# Designing an antibody against a Bacillus SH3 domain-containing protein

One loop lysine stands out at this site on an SH3 domain-containing protein from an unclassified Bacillus: both chains of the starting antibody Fv converge on it. All structures and outcomes here are computed predictions, with no measured affinities to support them.

Target: MKKDVITKAGTINLGYSTASLGNGKYSVVMAATDTSKNRSSVTTTFVVKKVVKPKMGKVTVSRLNVRATTSTKSKVISTLKKNQSVTIVSTKGSWKKIKFGKATGYVSSKYIK

Starting design: VH: EVQLLESGGGLEQPGGSLRLSCVVSGFTRPILGMNWVRQAPGKGLEWVAIIELGGGNKYHADSVKGRFTISRDDSKNTLFLQMNNLRAEDTAVYYCTTETEVGEYIPMEFWGQGTLVTVSS VL: DIVMTQSPLSLPVSPGEPASISCRSTQSLLSGGYNFLDWYLQKPGQSPQLLIYLASNRASGVPDRFSGSGSGTYFTLKISRVEAEDFGVYYCVQGLYDWSTFGQGTKLEIK

That lysine is target K102. Binder residues are marked VH or VL, and numbering runs sequentially along each chain rather than following an antibody scheme.

## Variant 1

Problem: How does VH F27G/I31V, which shrinks two CDR-H1 residues, compare with the start?

Solution: It scores above the start and becomes the running best. VH F27 has no stable contact, whereas glycine grazes target K49 and V52. VH V31 keeps the contact with target V51 and adds a backbone hydrogen bond to V52, while VH S25 and G26 bond to the backbone of target K49. Less bulk may let the backbones meet, though neither change can claim sole credit.

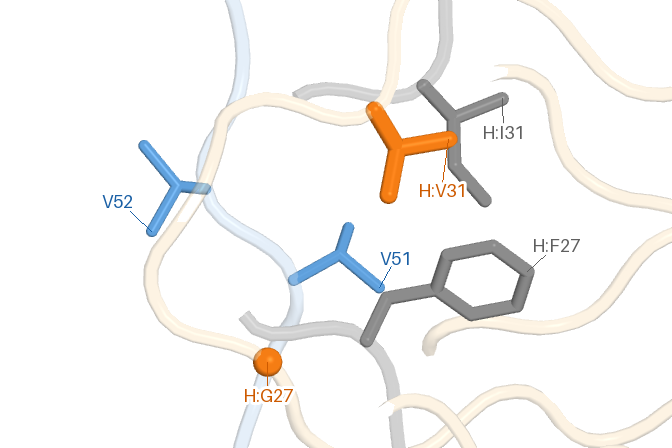
VH F27G/I31V beside target V51 and V52, with old side chains gray, new ones orange and target residues blue. In every panel, a dashed line is a polar contact in that particular model; the description keeps to bonds found in a majority of the models.

## Variant 2

Problem: What follows from VH L53V/G54Y in CDR-H2?

Solution: The variant scores far below the running best. Beforehand, VH L53 rests on target P54, and VH G54 skims target P54, M56 and T87. Afterwards, the binder cannot be placed reliably. Tyrosine may crowd a space that suits glycine, but the shorter valine could also matter.

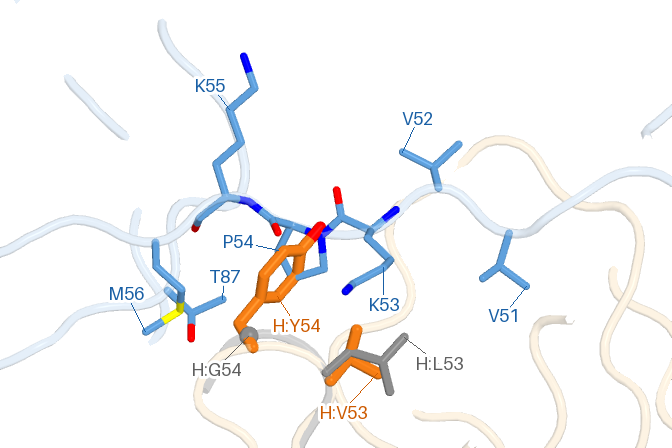
VH L53V/G54Y laid onto the earlier pose, near target P54, M56 and T87.

## Variant 3

Problem: VH L53N/I106L puts an amide in CDR-H2 and moves a side-chain branch in CDR-H3. How does it fare?

Solution: It scores far below the running best. VH N53 still meets target P54, and VH L106 retains the contacts with target K99, K102 and T104. Elsewhere, the VH S25 bond to target K49 is among the losses. With both changed residues keeping their partners, the contacts do little to explain so large a drop.

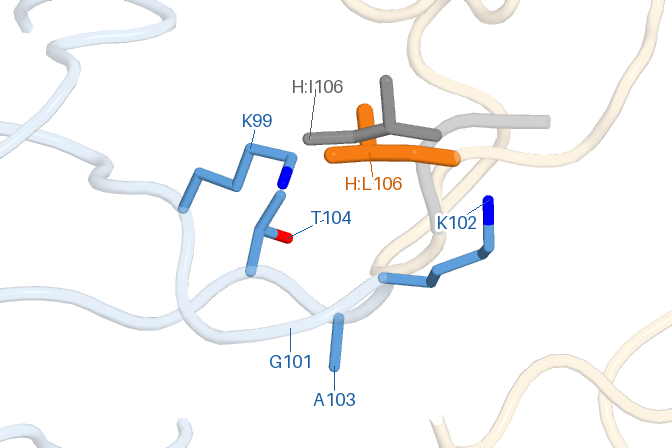
VH I106L with target K99, K102 and T104.

## Variant 4

Problem: Where does VH G26P/E99R, in CDR-H1 and CDR-H3, score?

Solution: Far below the running best, with no dependable pose. VH G26 normally shares a backbone hydrogen bond with target K49, and VH E99 forms a salt bridge with target K102. Proline restricts the backbone and lacks an amide hydrogen, while arginine brings positive charge toward a lysine. Either could be responsible.

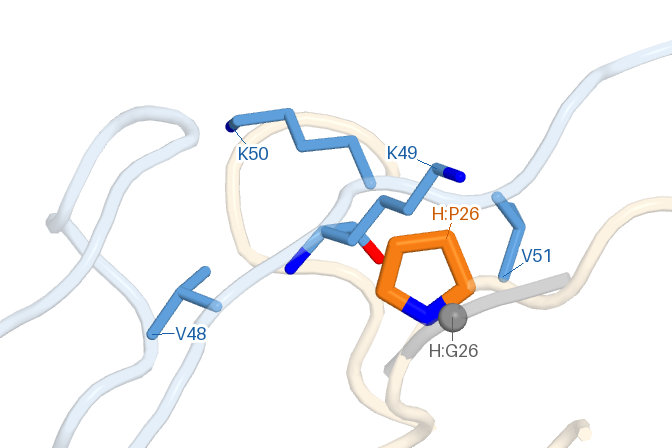
VH G26P laid onto the earlier pose, beside target V48 through V51.

## Variant 5

Problem: What does an aromatic ring in CDR-H1, VH L32F, do?

Solution: This variant scores above the running best and replaces it. Leucine touches target P54 and V89; phenylalanine also reaches target T87 and K99, probably covering more of their nonpolar surface. Framework contacts appear with target T18, F46 and V48. The gain comes despite losses that include the salt bridge from VH E52 to target K99.

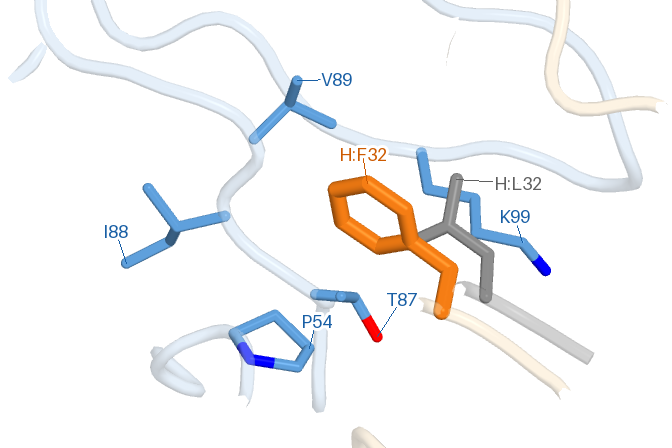
VH L32F among target P54, T87, V89 and K99.

## Variant 6

Problem: How does the design respond to VH R29W in CDR-H1?

Solution: It scores far below the running best. The arginine only brushes target V52, yet with tryptophan no trustworthy complex emerges. That faint contact does not explain the result, though the bulky ring might disturb the loop.

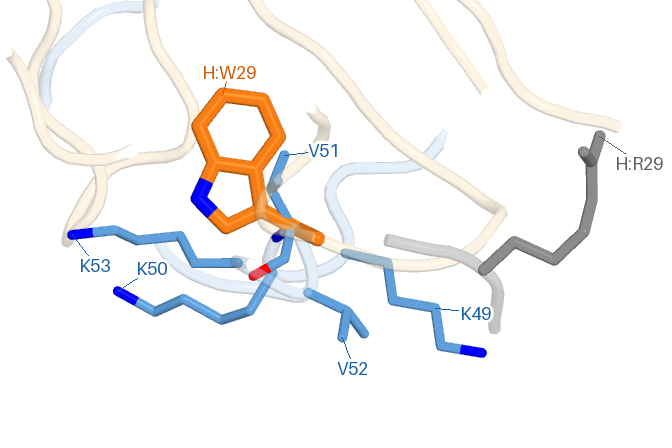
VH R29W laid onto the earlier pose, near target K49 through K53.

## Variant 7

Problem: VL Y34T/S100A trims CDR-L1 and CDR-L3. What is the outcome?

Solution: The pair scores below the running best. VL Y34 lies against target I77, F100 and A103, and VL S100 lightly touches target K102. Neither replacement holds a contact. Uncovering the hydrophobic patch under the tyrosine seems the likelier cost, although the changes are not separated.

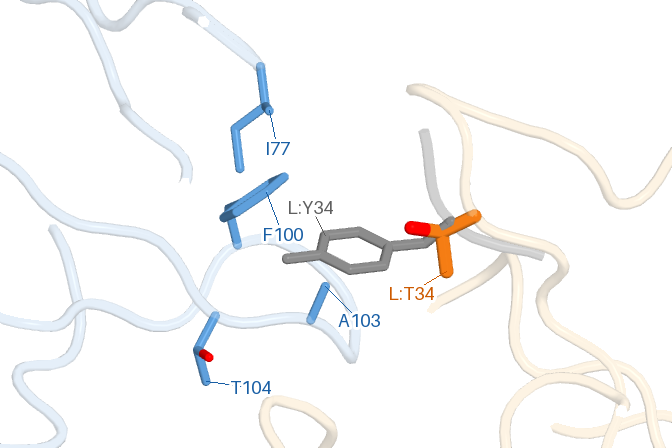
VL Y34T with target I77, F100 and A103.

## Variant 8

Problem: What happens when VH V31I restores the original CDR-H1 residue?

Solution: It scores about level with the running best, so valine stays. Isoleucine keeps both the contact with target V51 and the backbone bond to V52. That bond therefore does not require valine, which suggests that VH F27G supplies the gain in variant 1.

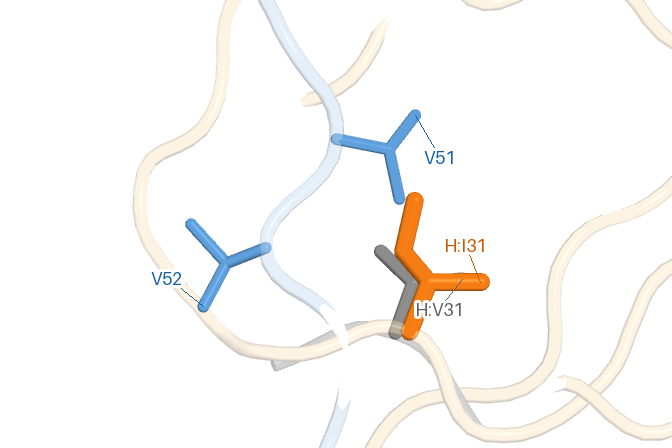
VH V31I beside target V51 and V52.

## Variant 9

Problem: How does VH L53I in CDR-H2 fare alongside VL G95Q in CDR-L3?

Solution: Together they score below the running best. Isoleucine sits more fully against target P54 than leucine now does, and glutamine, like glycine, only grazes target K102. Framework contacts with target F46, V48 and K49 disappear. Those distant losses may matter, but cannot be assigned to either change.

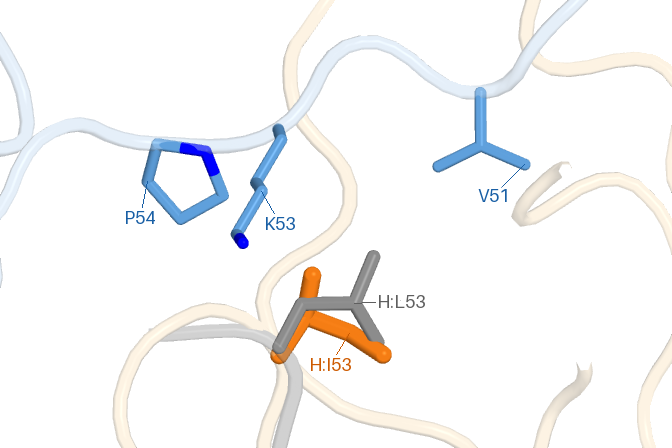
VH L53I with target V51, K53 and P54.

## Variant 10

Problem: What comes of placing tyrosine in CDR-H1 with VH V31Y?

Solution: The result scores far below the running best. Tyrosine still touches target V51, but the backbone bond to target V52 is gone, as are framework contacts with target T18, F46 and V48. Since valine and isoleucine both fit, the ring probably holds the backbones apart.

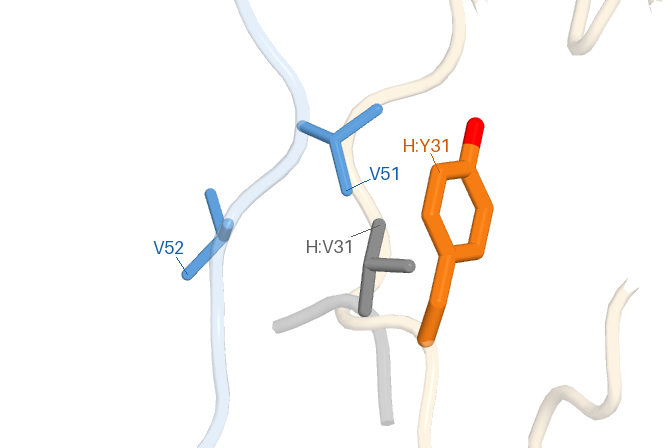
VH V31Y beside target V51 and V52.

## Variant 11

Problem: Where does VH V31I/E104T, spanning CDR-H1 and CDR-H3, score?

Solution: Far below the running best, and the pose shifts. VH I31 keeps its bond to target V52 but leaves V51. Threonine retains only part of the glutamate's hydrogen bonding to target T104, and VH G26 now bonds to target N23. Because VH V31I alone is neutral, suspicion falls on the branched threonine, by itself or in combination.

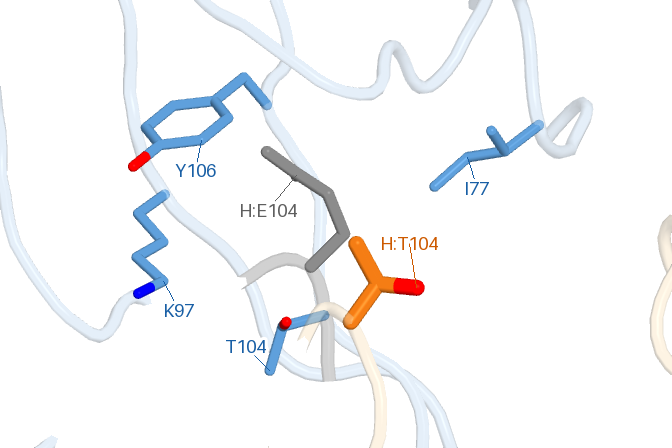
VH E104T with target K97, T104 and Y106.

## Variant 12

Problem: VH G55R/E99Y adds a positive charge to CDR-H2 and removes a negative one from CDR-H3. How does it compare?

Solution: It scores above the running best, and both changes carry forward. VH Y99 lies against target K102 in place of the salt bridge, plausibly because a ring suits lysine's long carbon chain and charged tip. VH R55, like the glycine, only skims target M56. VH P30 and L53 settle onto target P54, and the VH G103 backbone bonds to target K97. Neither change is tested alone, so the credit stays with the pair.

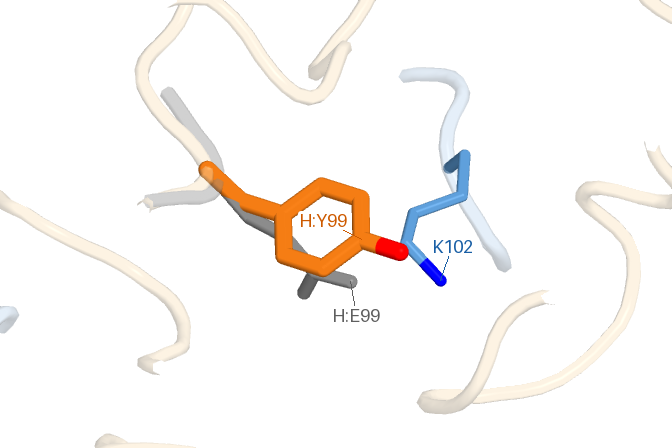
VH E99Y beside target K102, with the old binder laid onto the new pose.

## Variant 13

Problem: What is the effect of VH E104G/Y105R, at neighbouring CDR-H3 positions?

Solution: The variant scores far below the running best and yields no reliable pose. In the running best, VH E104 forms a salt bridge with target K97 and hydrogen bonds with target T104 and Y106, while VH Y105 covers target K102 and A103. This pair alone cannot show which side chain matters.

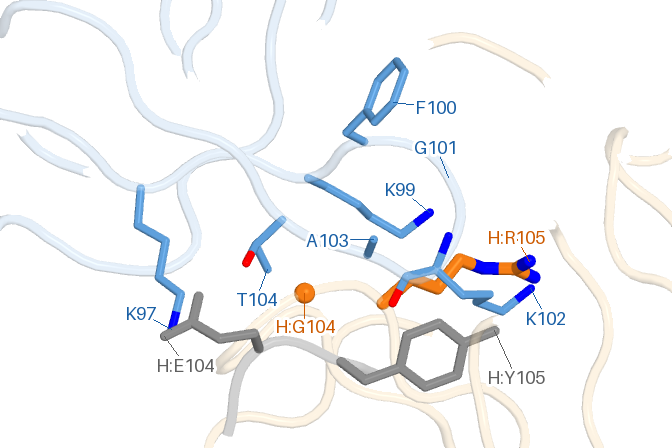
VH E104G/Y105R laid onto the earlier pose, near target K97, K102, A103 and T104.

## Variant 14

Problem: How does VH E104G fare by itself?

Solution: It scores roughly even with the running best, which keeps its glutamate. Glycine gives up the salt bridge to target K97 but still bonds to target T104 through its backbone. The main chain appears to do the essential work here.

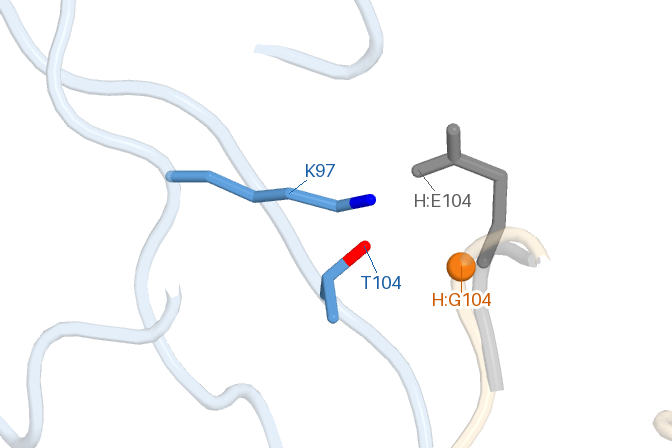
VH E104G with target K97 and T104, the old binder laid onto the new pose.

## Variant 15

Problem: VL Y34V/Y97D replaces tyrosines in CDR-L1 and CDR-L3. What results?

Solution: This design scores far below the running best. Valine loses hold of target I77, F100 and A103, and aspartate loses the backbone bond from VL Y97 to target K102. Some VH contacts go too. As in variant 7, a small residue seems unable to reach the hydrophobic patch, though again a second change is involved.

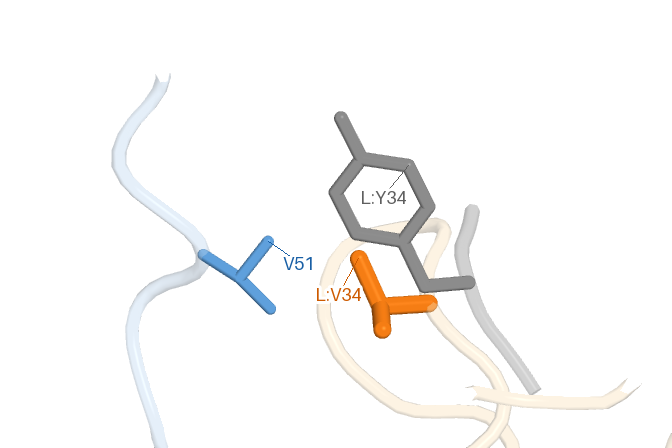
VL Y34V with target V51 drawn, the old binder laid onto the new pose.

## Variant 16

Problem: How does VH Y105R fare by itself?

Solution: It scores far below the running best, with no credible placement on the target. The ring that meets target K102 and A103 is gone, and the lysine may repel the incoming arginine. This change is enough to account for variant 13.

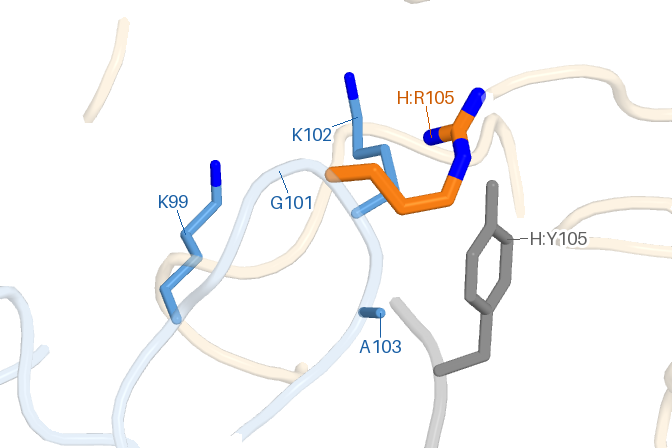
VH Y105R laid onto the earlier pose, near target K99, K102 and A103.

## Variant 17

Problem: What happens with VH G27N in CDR-H1 and VL G32V in CDR-L1?

Solution: The combination scores far below the running best, and its pose is unresolved. Beforehand, VH G27 skirts target K49, K50 and V52, and VL G32 skirts target K75, I77 and F100. Either position may need glycine's small size or backbone freedom.

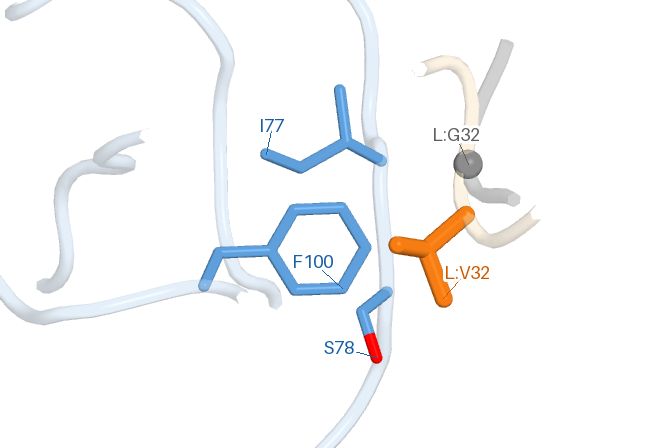
VL G32V laid onto the earlier pose, near target I77, S78 and F100.

## What the target wants

The overall best is variant 12, which carries VH F27G/I31V/L32F/G55R/E99Y and an unchanged VL. It scores far above the start, and its interface is predicted with moderate confidence.

Final design: VH: EVQLLESGGGLEQPGGSLRLSCVVSGGTRPVFGMNWVRQAPGKGLEWVAIIELGRGNKYHADSVKGRFTISRDDSKNTLFLQMNNLRAEDTAVYYCTTYTEVGEYIPMEFWGQGTLVTVSS VL: DIVMTQSPLSLPVSPGEPASISCRSTQSLLSGGYNFLDWYLQKPGQSPQLLIYLASNRASGVPDRFSGSGSGTYFTLKISRVEAEDFGVYYCVQGLYDWSTFGQGTKLEIK

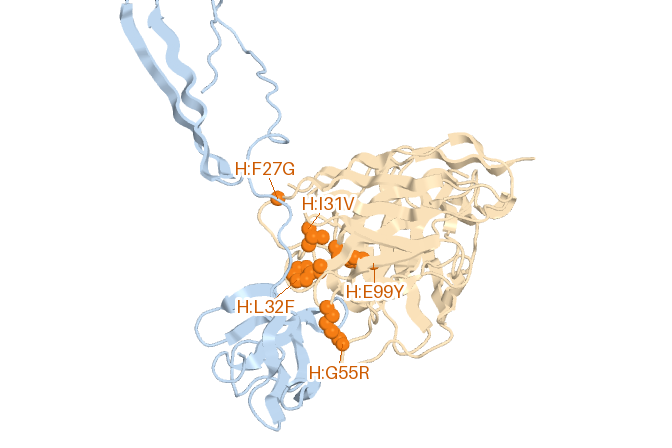
The whole final complex, with the target pale blue, the binder pale orange and side chains that differ from the start as orange spheres.

The predictions favor a compact CDR-H1 running along target K49 to V52, with glycine at VH 27 and valine or isoleucine at VH 31. Next door, phenylalanine at VH 32 spans target P54, T87, V89 and K99.

Around target K102, they favor aromatic side chains, most clearly VH Y105, accompanied by VH Y99 and VL F36. Backbone hydrogen bonds from VH I106 and CDR-L3 complete that grip, while VL Y34 covers target I77, F100 and A103. The acidic VH D74, VH E101 and VL D98 pair with target K53, K97 and K99 respectively, though their importance is untested and the charge at VH 104 appears dispensable.

For predicted binding, avoid large rings at VH 29 or 31 and arginine at VH 105. Paired changes also argue, less firmly, against shrinking VL Y34, replacing VH L53, putting arginine at VH 99 or threonine at VH 104, and replacing the glycines at VH 26, 27 and 54 or VL 32 and 95.